# Designing a minibinder for a HicB-like antitoxin domain protein

This site on a HicB-like antitoxin domain-containing protein from Chlamydomonadales poses a mixed chemical problem. Exposed hydrophobic side chains lie beside open loop backbone and several acidic groups, so a binder has to cover greasy surface without leaving buried polar atoms unpaired. All structures and binding changes described here are computed predictions, not laboratory measurements.

Target sequence: MQTGKKVADDMSQGSSSNYSSVEELRGRSYPVCLRKHIVDGIVSAIFPQFSFGIGSGESEEEALDDAAYILAIGLEDMVKGREEIPPPLDLDAAKVLMLDLGLSDKGVEESWAQVQVKPECLAKGT

Starting binder: SRLEEHLERTLEEMRRQGYPKHFYVEFLRRVYGDAESKREALRRLIEEAERTNPEAAEAAREVLAELERAVARRR

Predicted structure:
Amino acid sequence: MQTGKKVADDMSQGSSSNYSSVEELRGRSYPVCLRKHIVDGIVSAIFPQFSFGIGSGESEEEALDDAAYILAIGLEDMVKGREEIPPPLDLDAAKVLMLDLGLSDKGVEESWAQVQVKPECLAKGT
Amino acid sequence: SRLEEHLERTLEEMRRQGYPKHFYVEFLRRVYGDAESKREALRRLIEEAERTNPEAAEAAREVLAELERAVARRR
């Protein structure tokens, strides 16, 4: 059984919201669900862990590039708001969250990818 | 936040994918939820979305009501 000192240190590291910039999150990758609509070929990239946007494009590559941008600006918003940022989920857990969205599978081809946190995306002009 | 720059695209993607209303609410809370000065932007969103994205309009009404209650409580 751990003492209160040990638990406090673990809680600080494991539940920390002390990130001061998106740069501190570099190296993380979050799972995305890619949904290609068969009729028009448009691809959406959905982060089941976040509610700050959806990547999109006319190809998987374009949708993933857009998703990387969305991830960077969304995490920046969370850091500025001092929100706790969740660690990346494993694929099985991400799929459970995606099912909770309750989206239709009709006319959609689903696949999964990882999107890295790219602080460079924040260098775009205002 | 920069998320506001993607507001219309995100709402349209939510409509295309068939998102339930509560996800619209969470997104709009993130974009507008701490800015009482954004109440007019929410009113305009409601007017613009009423016919084309009724889930977004309903979600915006919910967020607007939350902001109005927060303003009232600070008096």
């Amino acid at each position: 059984m751990q003492t209160g000192k040990k638990v406090a240190d673990d809680m600080s590291q494991g539940s920390s919201s002390n990130y001061s910039s998106v740069e501190e999150l570099r190296g993380r990758s979050y799972p995305v669900c890619l949904r290609k609509h068969i009729v028009d070929g448009i691809v959406s990239a959905i982060f089941p862990q976040f509610s700050f946007g959806i990547g999109s494009g006319e190809s998987e590559e374009e949708a993933l590039d857009d998703a990387a941008y969305i991830l960077a600006i969304g995490l920046e918003d969370m850091v500025k708001g001092r929100e706790e940022i969740p660690p990346p989920l494993d694929l099985d857990a991400a799929k459970v969250l995606m099912l909770d969205l309750g989206l239709s599978d009709k006319g959609v081809e689903e696949s999964w990818a990882q999107v890295q946190v790219k602080p460079e995306c924040l260098a775009k002009g205002t | 936040s920069r998320l506001e720059e993607h507001l219309e695209r995100t709402l349209e993607e939510m409509r295309r994918q068939g998102y339930p209303k509560h996800f619209y609410v969470e997104f709009l809370r993130r974009v507008y939820g701490d800015a009482e000065s954004k109440r007019e932007a929410l009113r305009r969103l409601i007017e613009e979305a009423e016919r084309t994205n009724p889930e977004a309009a309903e979600a915006a009404r919910e967020v607007l009501a939350e902001l109005e209650r927060a303003v009232a409580r600070r008096r």

Each variant is built on the baseline, the best design so far, and compared with it. Target residues are always labelled as such, and all others belong to the binder.

## Helix 1 and the start of helix 2

The first variant combines L3W, H6Y and M14F in helix 1. L3 lies against target F52, I73 and D77, H6 meets target Y69, and M14 grazes target I54. Together the mutations are predicted to diminish binding. W3 trades target D77 for G74, Y6 spreads across target Y69, I70 and I73, and F14 rests on target I54. The aromatic rings all find partners, but their bulk may disturb neighbours, since R2 stops packing against target L122 and E13 leaves target S56.

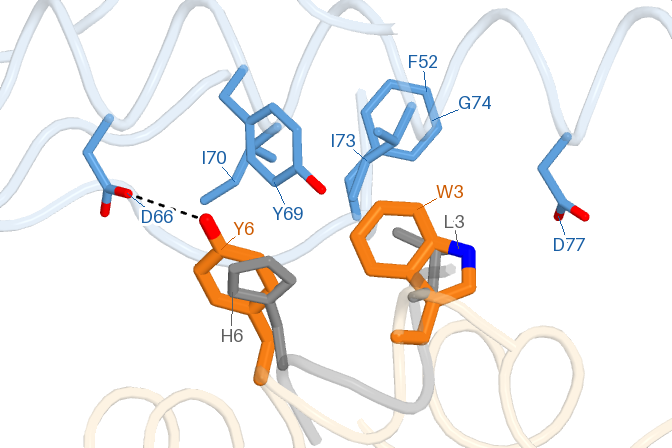
L3W and H6Y are shown near target F52, Y69, I70 and I73, with old side chains in gray, new ones in orange and target residues in blue. In every panel, a dashed line is a polar contact in that particular model; the discussion ignores those that don't recur across predictions.

M14A trims the side chain that brushes target I54, while K21P changes a helix 2 residue with no lasting target contact. Predicted binding falls sharply, and no reliable bound arrangement emerges. Proline could distort the start of helix 2, though there are no contacts to confirm this.

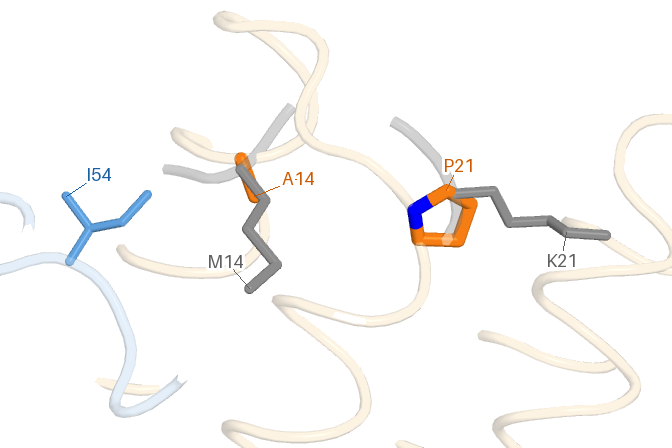
M14A and K21P are shown with target I54.

R2W and L3R alter the tip of helix 1. R2 touches target I73 and L122 and pairs with target E76, while L3 sits against target F52, I73 and D77. This pair is predicted to boost binding and enters the baseline. W2 covers target I70 and I73, R3 forms a salt bridge with target D77, and H6 and T10 gain hydrogen bonds to the backbone of target F52 and I54, respectively. Reversing the order of charged and hydrophobic residues probably matches the target helix better.

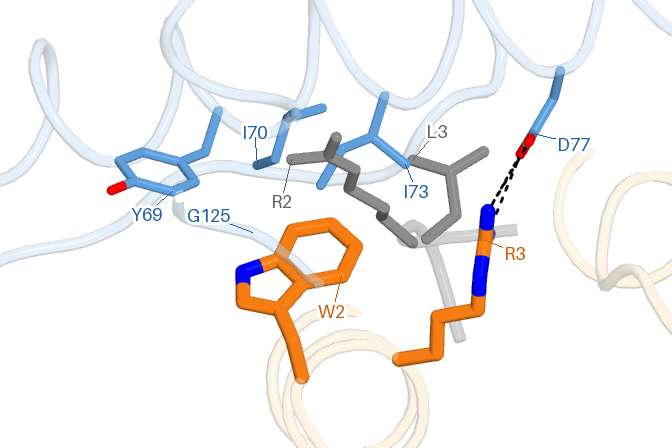
R2W and L3R are shown near target I70, I73 and D77, with the old binder overlaid on the new pose.

Next come H6L and E13H. H6 bonds to the backbone of target F52 and touches target G53 and I70, while E13 bonds to target S44 and lies over target I54 and S56. Modelled binding diminishes. The binder shifts, L6 keeps only target I70, and R16 loses its salt bridge to target D40, although H13 still reaches target S44 and I54. Leucine's inability to replace the histidine hydrogen bond is one plausible cost.

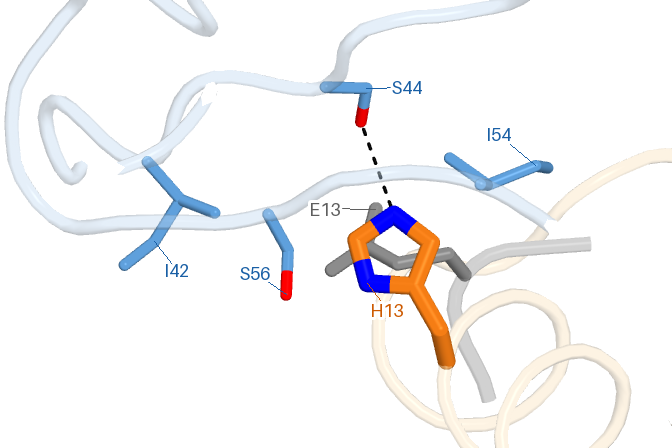
E13H is shown with target S44, I54 and S56.

E13L replaces the same glutamate beside target S44, I54 and S56, and V31L changes a loop residue with no consistent partner. The prediction is a boost in binding, so both are carried forward. L13 rests on target I54, M14 settles there too, and W2 extends to target Y69 and K124, while L31 stays unengaged. A nonpolar side chain likely suits the isoleucine surface better than a carboxylate, even without the hydrogen bond, but an indirect effect of V31L remains possible.

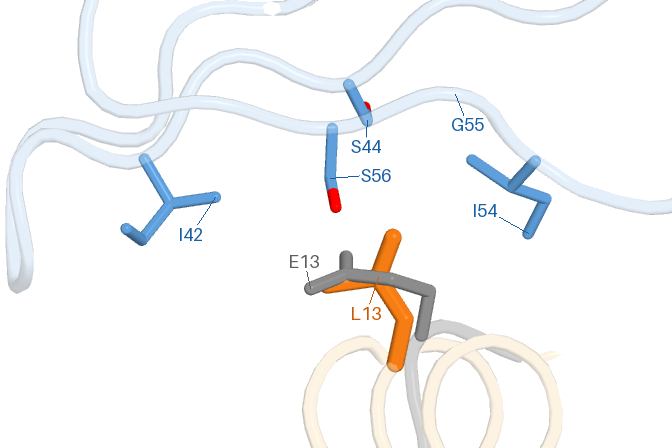
E13L is shown beside target I42, S44, I54 and S56.

## The target helix and central loop

W2R restores arginine where tryptophan spans target Y69, I70, I73 and K124, and E8R changes a helix 1 residue outside the interface. The variant is predicted to diminish binding greatly. R2 holds only target I73, H6 loses its backbone hydrogen bond, and R16 parts from target D40. The broad indole ring may help seat the whole helix.

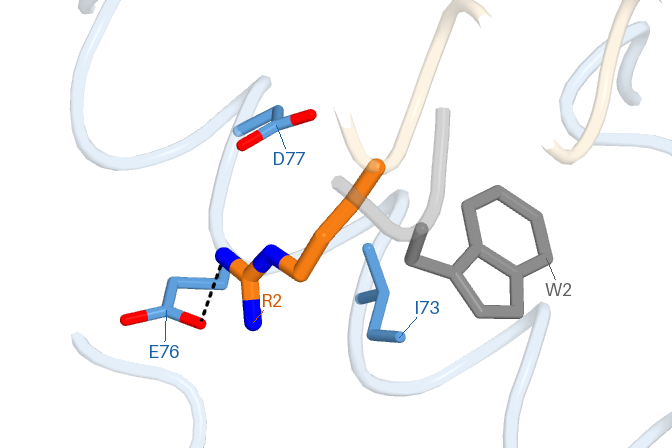
W2R is shown near target I73, E76 and D77, with the old binder overlaid on the new pose.

R3K and R16P change the residues paired with target D77 and D40, while F27Y adds a hydroxyl to the helix 2 ring lying on target F52 and G53. A steep drop in predicted binding follows, and the binder cannot be placed with confidence. Proline within helix 1 is a natural suspect because it interrupts helical hydrogen bonding, but its effect is not isolated.

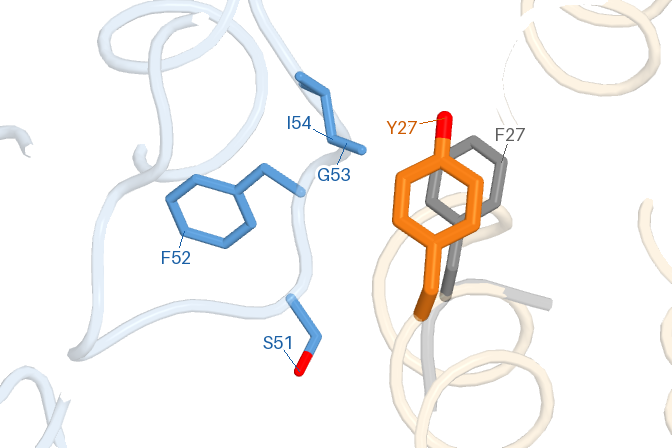
F27Y is shown near target F52 and G53, with the variant overlaid on the baseline pose.

H6F puts a nonpolar ring where histidine bonds to target F52 and touches target G53 and I70. It comes with A35I, away from the interface in helix 3. Computed binding is much diminished. F6 touches the same residues without the hydrogen bond, and W2 slips off target I70 and K124. As with H6L, this suggests that packing cannot substitute for a polar link to the loop backbone.

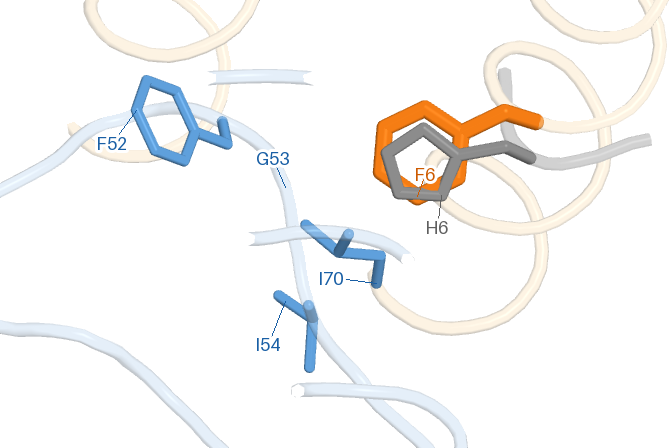
H6F is shown with target F52, G53 and I70.

T10L, L13Q and Y19F all change residues that touch target I54. T10 also meets target G53, and Y19, in the loop after helix 1, meets target I46 and L103. The combination is expected to diminish binding substantially. F19 keeps its partners and Q13 adds a hydrogen bond to target S56, but L10 retains only target G53 and H6 loses its backbone bond. The larger leucine may hold helix 1 away from the loop.

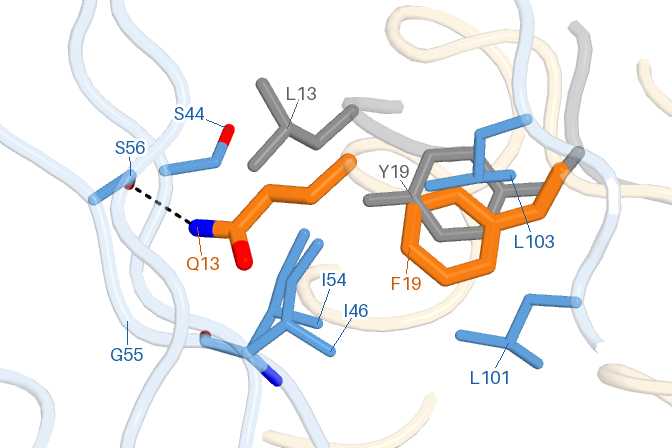
Y19F and L13Q are shown with target I46, I54, S56 and L103.

Another variant joins L13V, P20A and F27I. L13 contacts target I54, loop residue P20 contacts target L103, and F27 covers target F52 and G53. Predicted binding drops heavily, leaving no dependable pose. Valine and isoleucine branch close to the backbone and might offer less reach and helix stability, while alanine could loosen the loop.

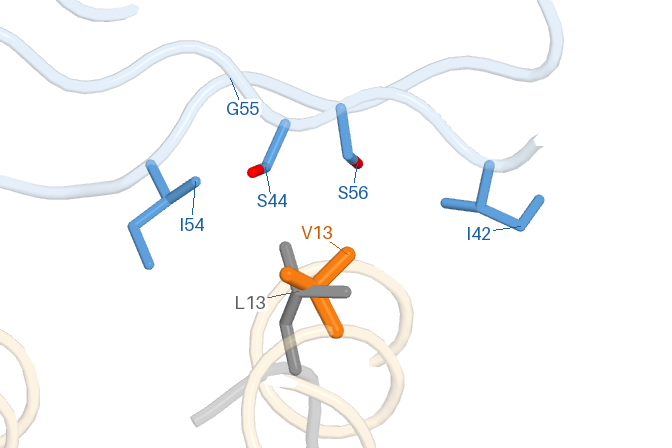
L13V is shown near target S44, I54 and S56.

T10Y enlarges the residue against target G53 and I54, and F27V shrinks the one against target F52 and G53. These mutations are predicted to diminish binding severely, with no convincing complex to inspect. Tyrosine may crowd the loop where valine leaves a gap.

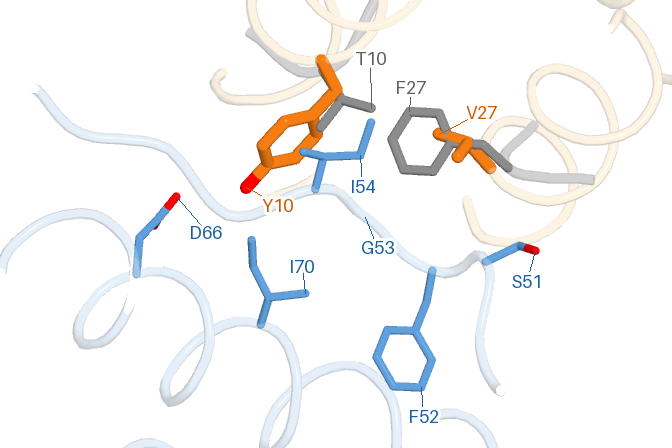
T10Y and F27V are shown with target F52, G53 and I54.

T10L returns alongside Y19P, replacing the threonine on target G53 and I54 and the tyrosine on target I46, I54 and L103. The result is a large predicted loss of binding and an uncertain pose. Proline removes a broad ring and restricts the backbone, which may compound any crowding at position 10.

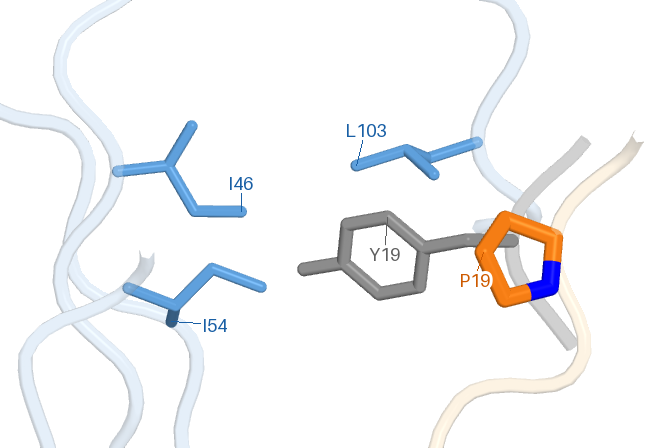
Y19P is shown near target I46, I54 and L103, with the variant overlaid on the baseline pose.

## The target strands and acidic rim

M14A, Q17H and A70E are tried together. M14 lies on target I54, Q17 hydrogen-bonds to target H37, and A70 in helix 4 has no steady partner. They are predicted to boost binding, and all three join the baseline. H17 bonds to target H37 and D40 and rests against target I42. A14 scarcely reaches target I54, which F23 now contacts, and E70 remains unengaged. Histidine's combination of polar atoms and a flat ring plausibly suits the strands, although the credit cannot be divided. M14A is evidently tolerated here, casting more suspicion on K21P in the earlier pairing.

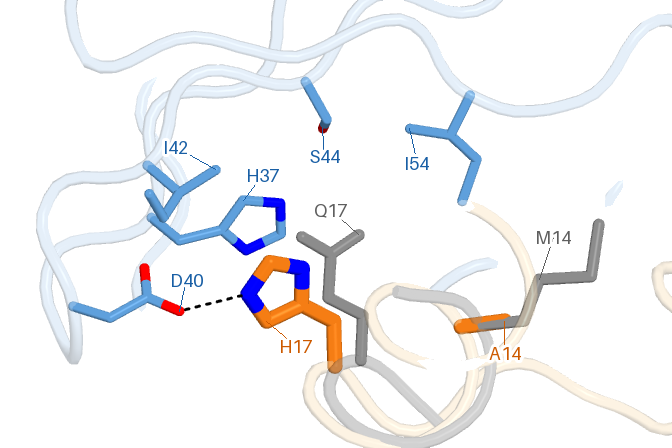
Q17H and M14A are shown with target H37, D40, I42 and I54.

R3A removes the side chain paired with target D77, and L13M lengthens the one on target I54. Modelled binding diminishes markedly. A3 makes no lasting contact, while M13 touches target I54 and S56. R30 picks up a salt bridge to target D77, but Y32 loses that residue and H22 loses its bond to the backbone of target L101. The new bridge may be a poor substitute for an anchor on helix 1.

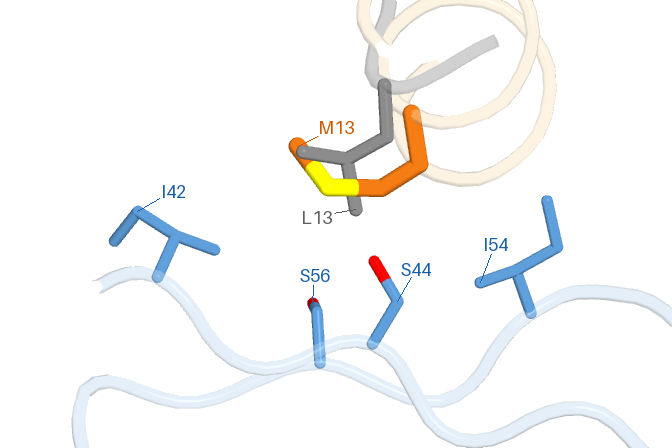
L13M is shown beside target I54 and S56.

H17N changes the histidine at target H37, D40 and I42. R30E reverses the charge of a helix 2 residue that pairs with target E83 and lies along target S51, F52 and M78. Binding is predicted to diminish greatly. N17 bonds to target R35 and S44 instead, and E30 sits near the negative charge of target E83. Repulsion and lost packing probably both contribute.

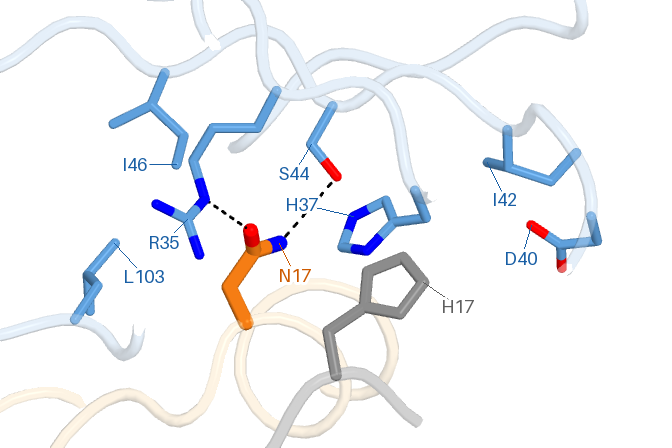
H17N is shown with target R35, H37, D40 and S44.

R16L, F27T and Y32N affect, respectively, the salt bridge to target D40, the cover over target F52 and G53, and a loop contact with target D77. Computed binding falls far below the baseline. Neither L16 nor N32 holds a partner, and T27 bonds to the backbone of target S51. That bond seems insufficient to offset the lost charge pair and aromatic surfaces.

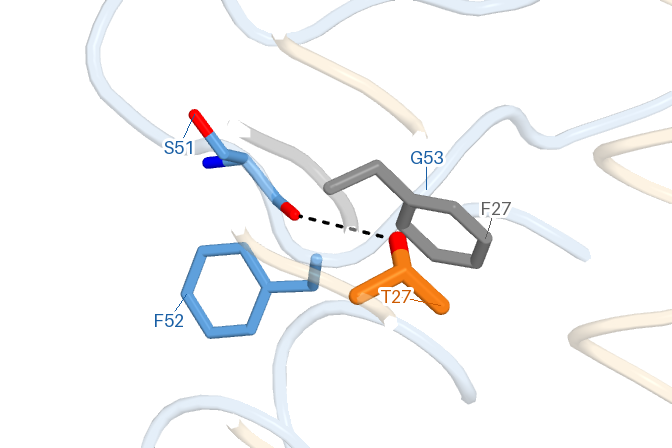
F27T is shown with target S51, F52 and G53.

L13K and H17E introduce charges where leucine meets target I54 and histidine meets target H37, D40 and I42, while F27L replaces the ring on target F52 and G53. The prediction is strongly diminished binding. K13 pairs with target D66 and E17 with target R35, but L27 keeps only target F52 and the binder shifts, taking W2 off target Y69, I70 and K124. The new salt bridges may favor a position that sacrifices hydrophobic packing.

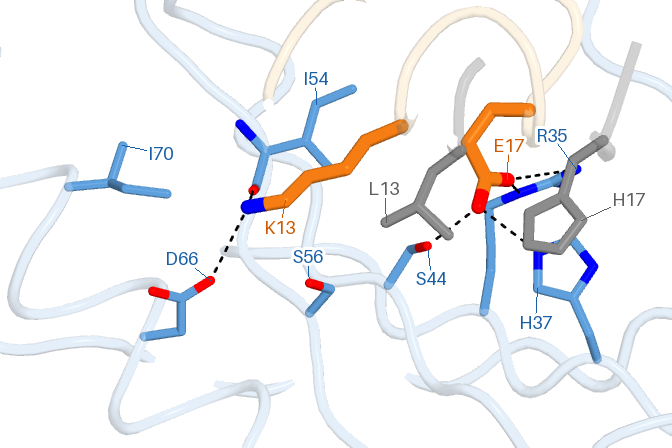
H17E and L13K are shown with target R35, H37, I54 and D66.

R9G removes a helix 1 side chain that bonds to target S56, and Y32K replaces the ring against target D77. This variant is expected to diminish binding considerably. G9 has no stable contact, and K32 only skims target D77 despite its complementary charge. W2 loses target I70 and K124 and H6 loses its backbone bond, perhaps because glycine loosens the helix.

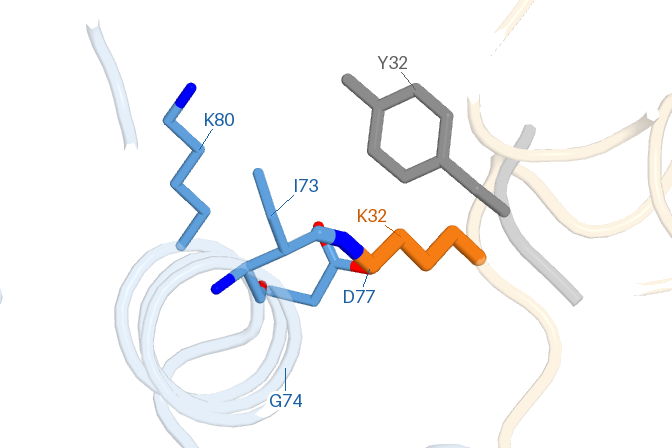
Y32K is shown near target I73, D77 and K80.

Y19L is paired with R30E. Y19 covers target I46, I54 and L103, while R30 contacts target S51, F52, M78 and E83. Predicted binding declines steeply, and no trustworthy pose results. Repulsion from target E83, suggested by the earlier R30E variant, may add to reduced packing at position 19.

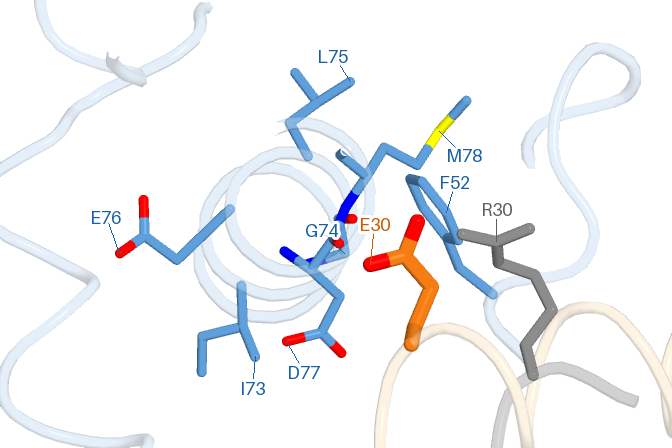
R30E is shown near target F52, D77 and M78, with the variant overlaid on the baseline pose.

## The whole interface

The best design carries R2W, L3R, E13L, M14A, Q17H, V31L and A70E, which together are predicted to boost binding greatly over the start. Its interface is modelled with confidence.

Final binder: SWREEHLERTLELARRHGYPKHFYVEFLRRLYGDAESKREALRRLIEEAERTNPEAAEAAREVLAELEREVARRR

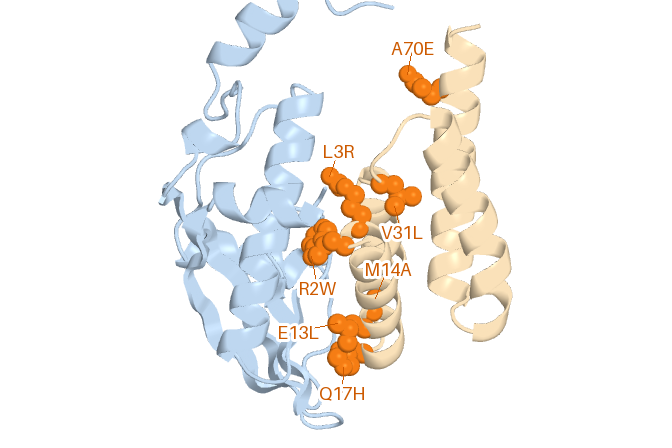
The final complex is shown with the target in pale blue, the binder in pale orange and side chains that differ from the start as orange spheres.

Because every variant combines mutations, preferences at single positions are inferences. The predictions favor a hydrophobic framework: tryptophan at position 2 over target Y69, I70 and I73, leucine at 13 on target I54, and aromatic rings at 19 and 27 against target I46 and F52, respectively. Between these, they favor histidine at 6 and a small threonine at 10, both bonding to the target's central loop backbone. Around the rim, they favor histidine at 17 for target H37 and D40, and arginines at 3, 16 and 30 for target D77, D40 and E83.

The predictions disfavor nonpolar replacements at 6, bulk at 10, smaller side chains at 27, an acid at 30, and new proline or glycine in the contacting helices and their connecting loop. Extra salt bridges also appear to be a poor trade when they come at the expense of existing packing and backbone hydrogen bonds.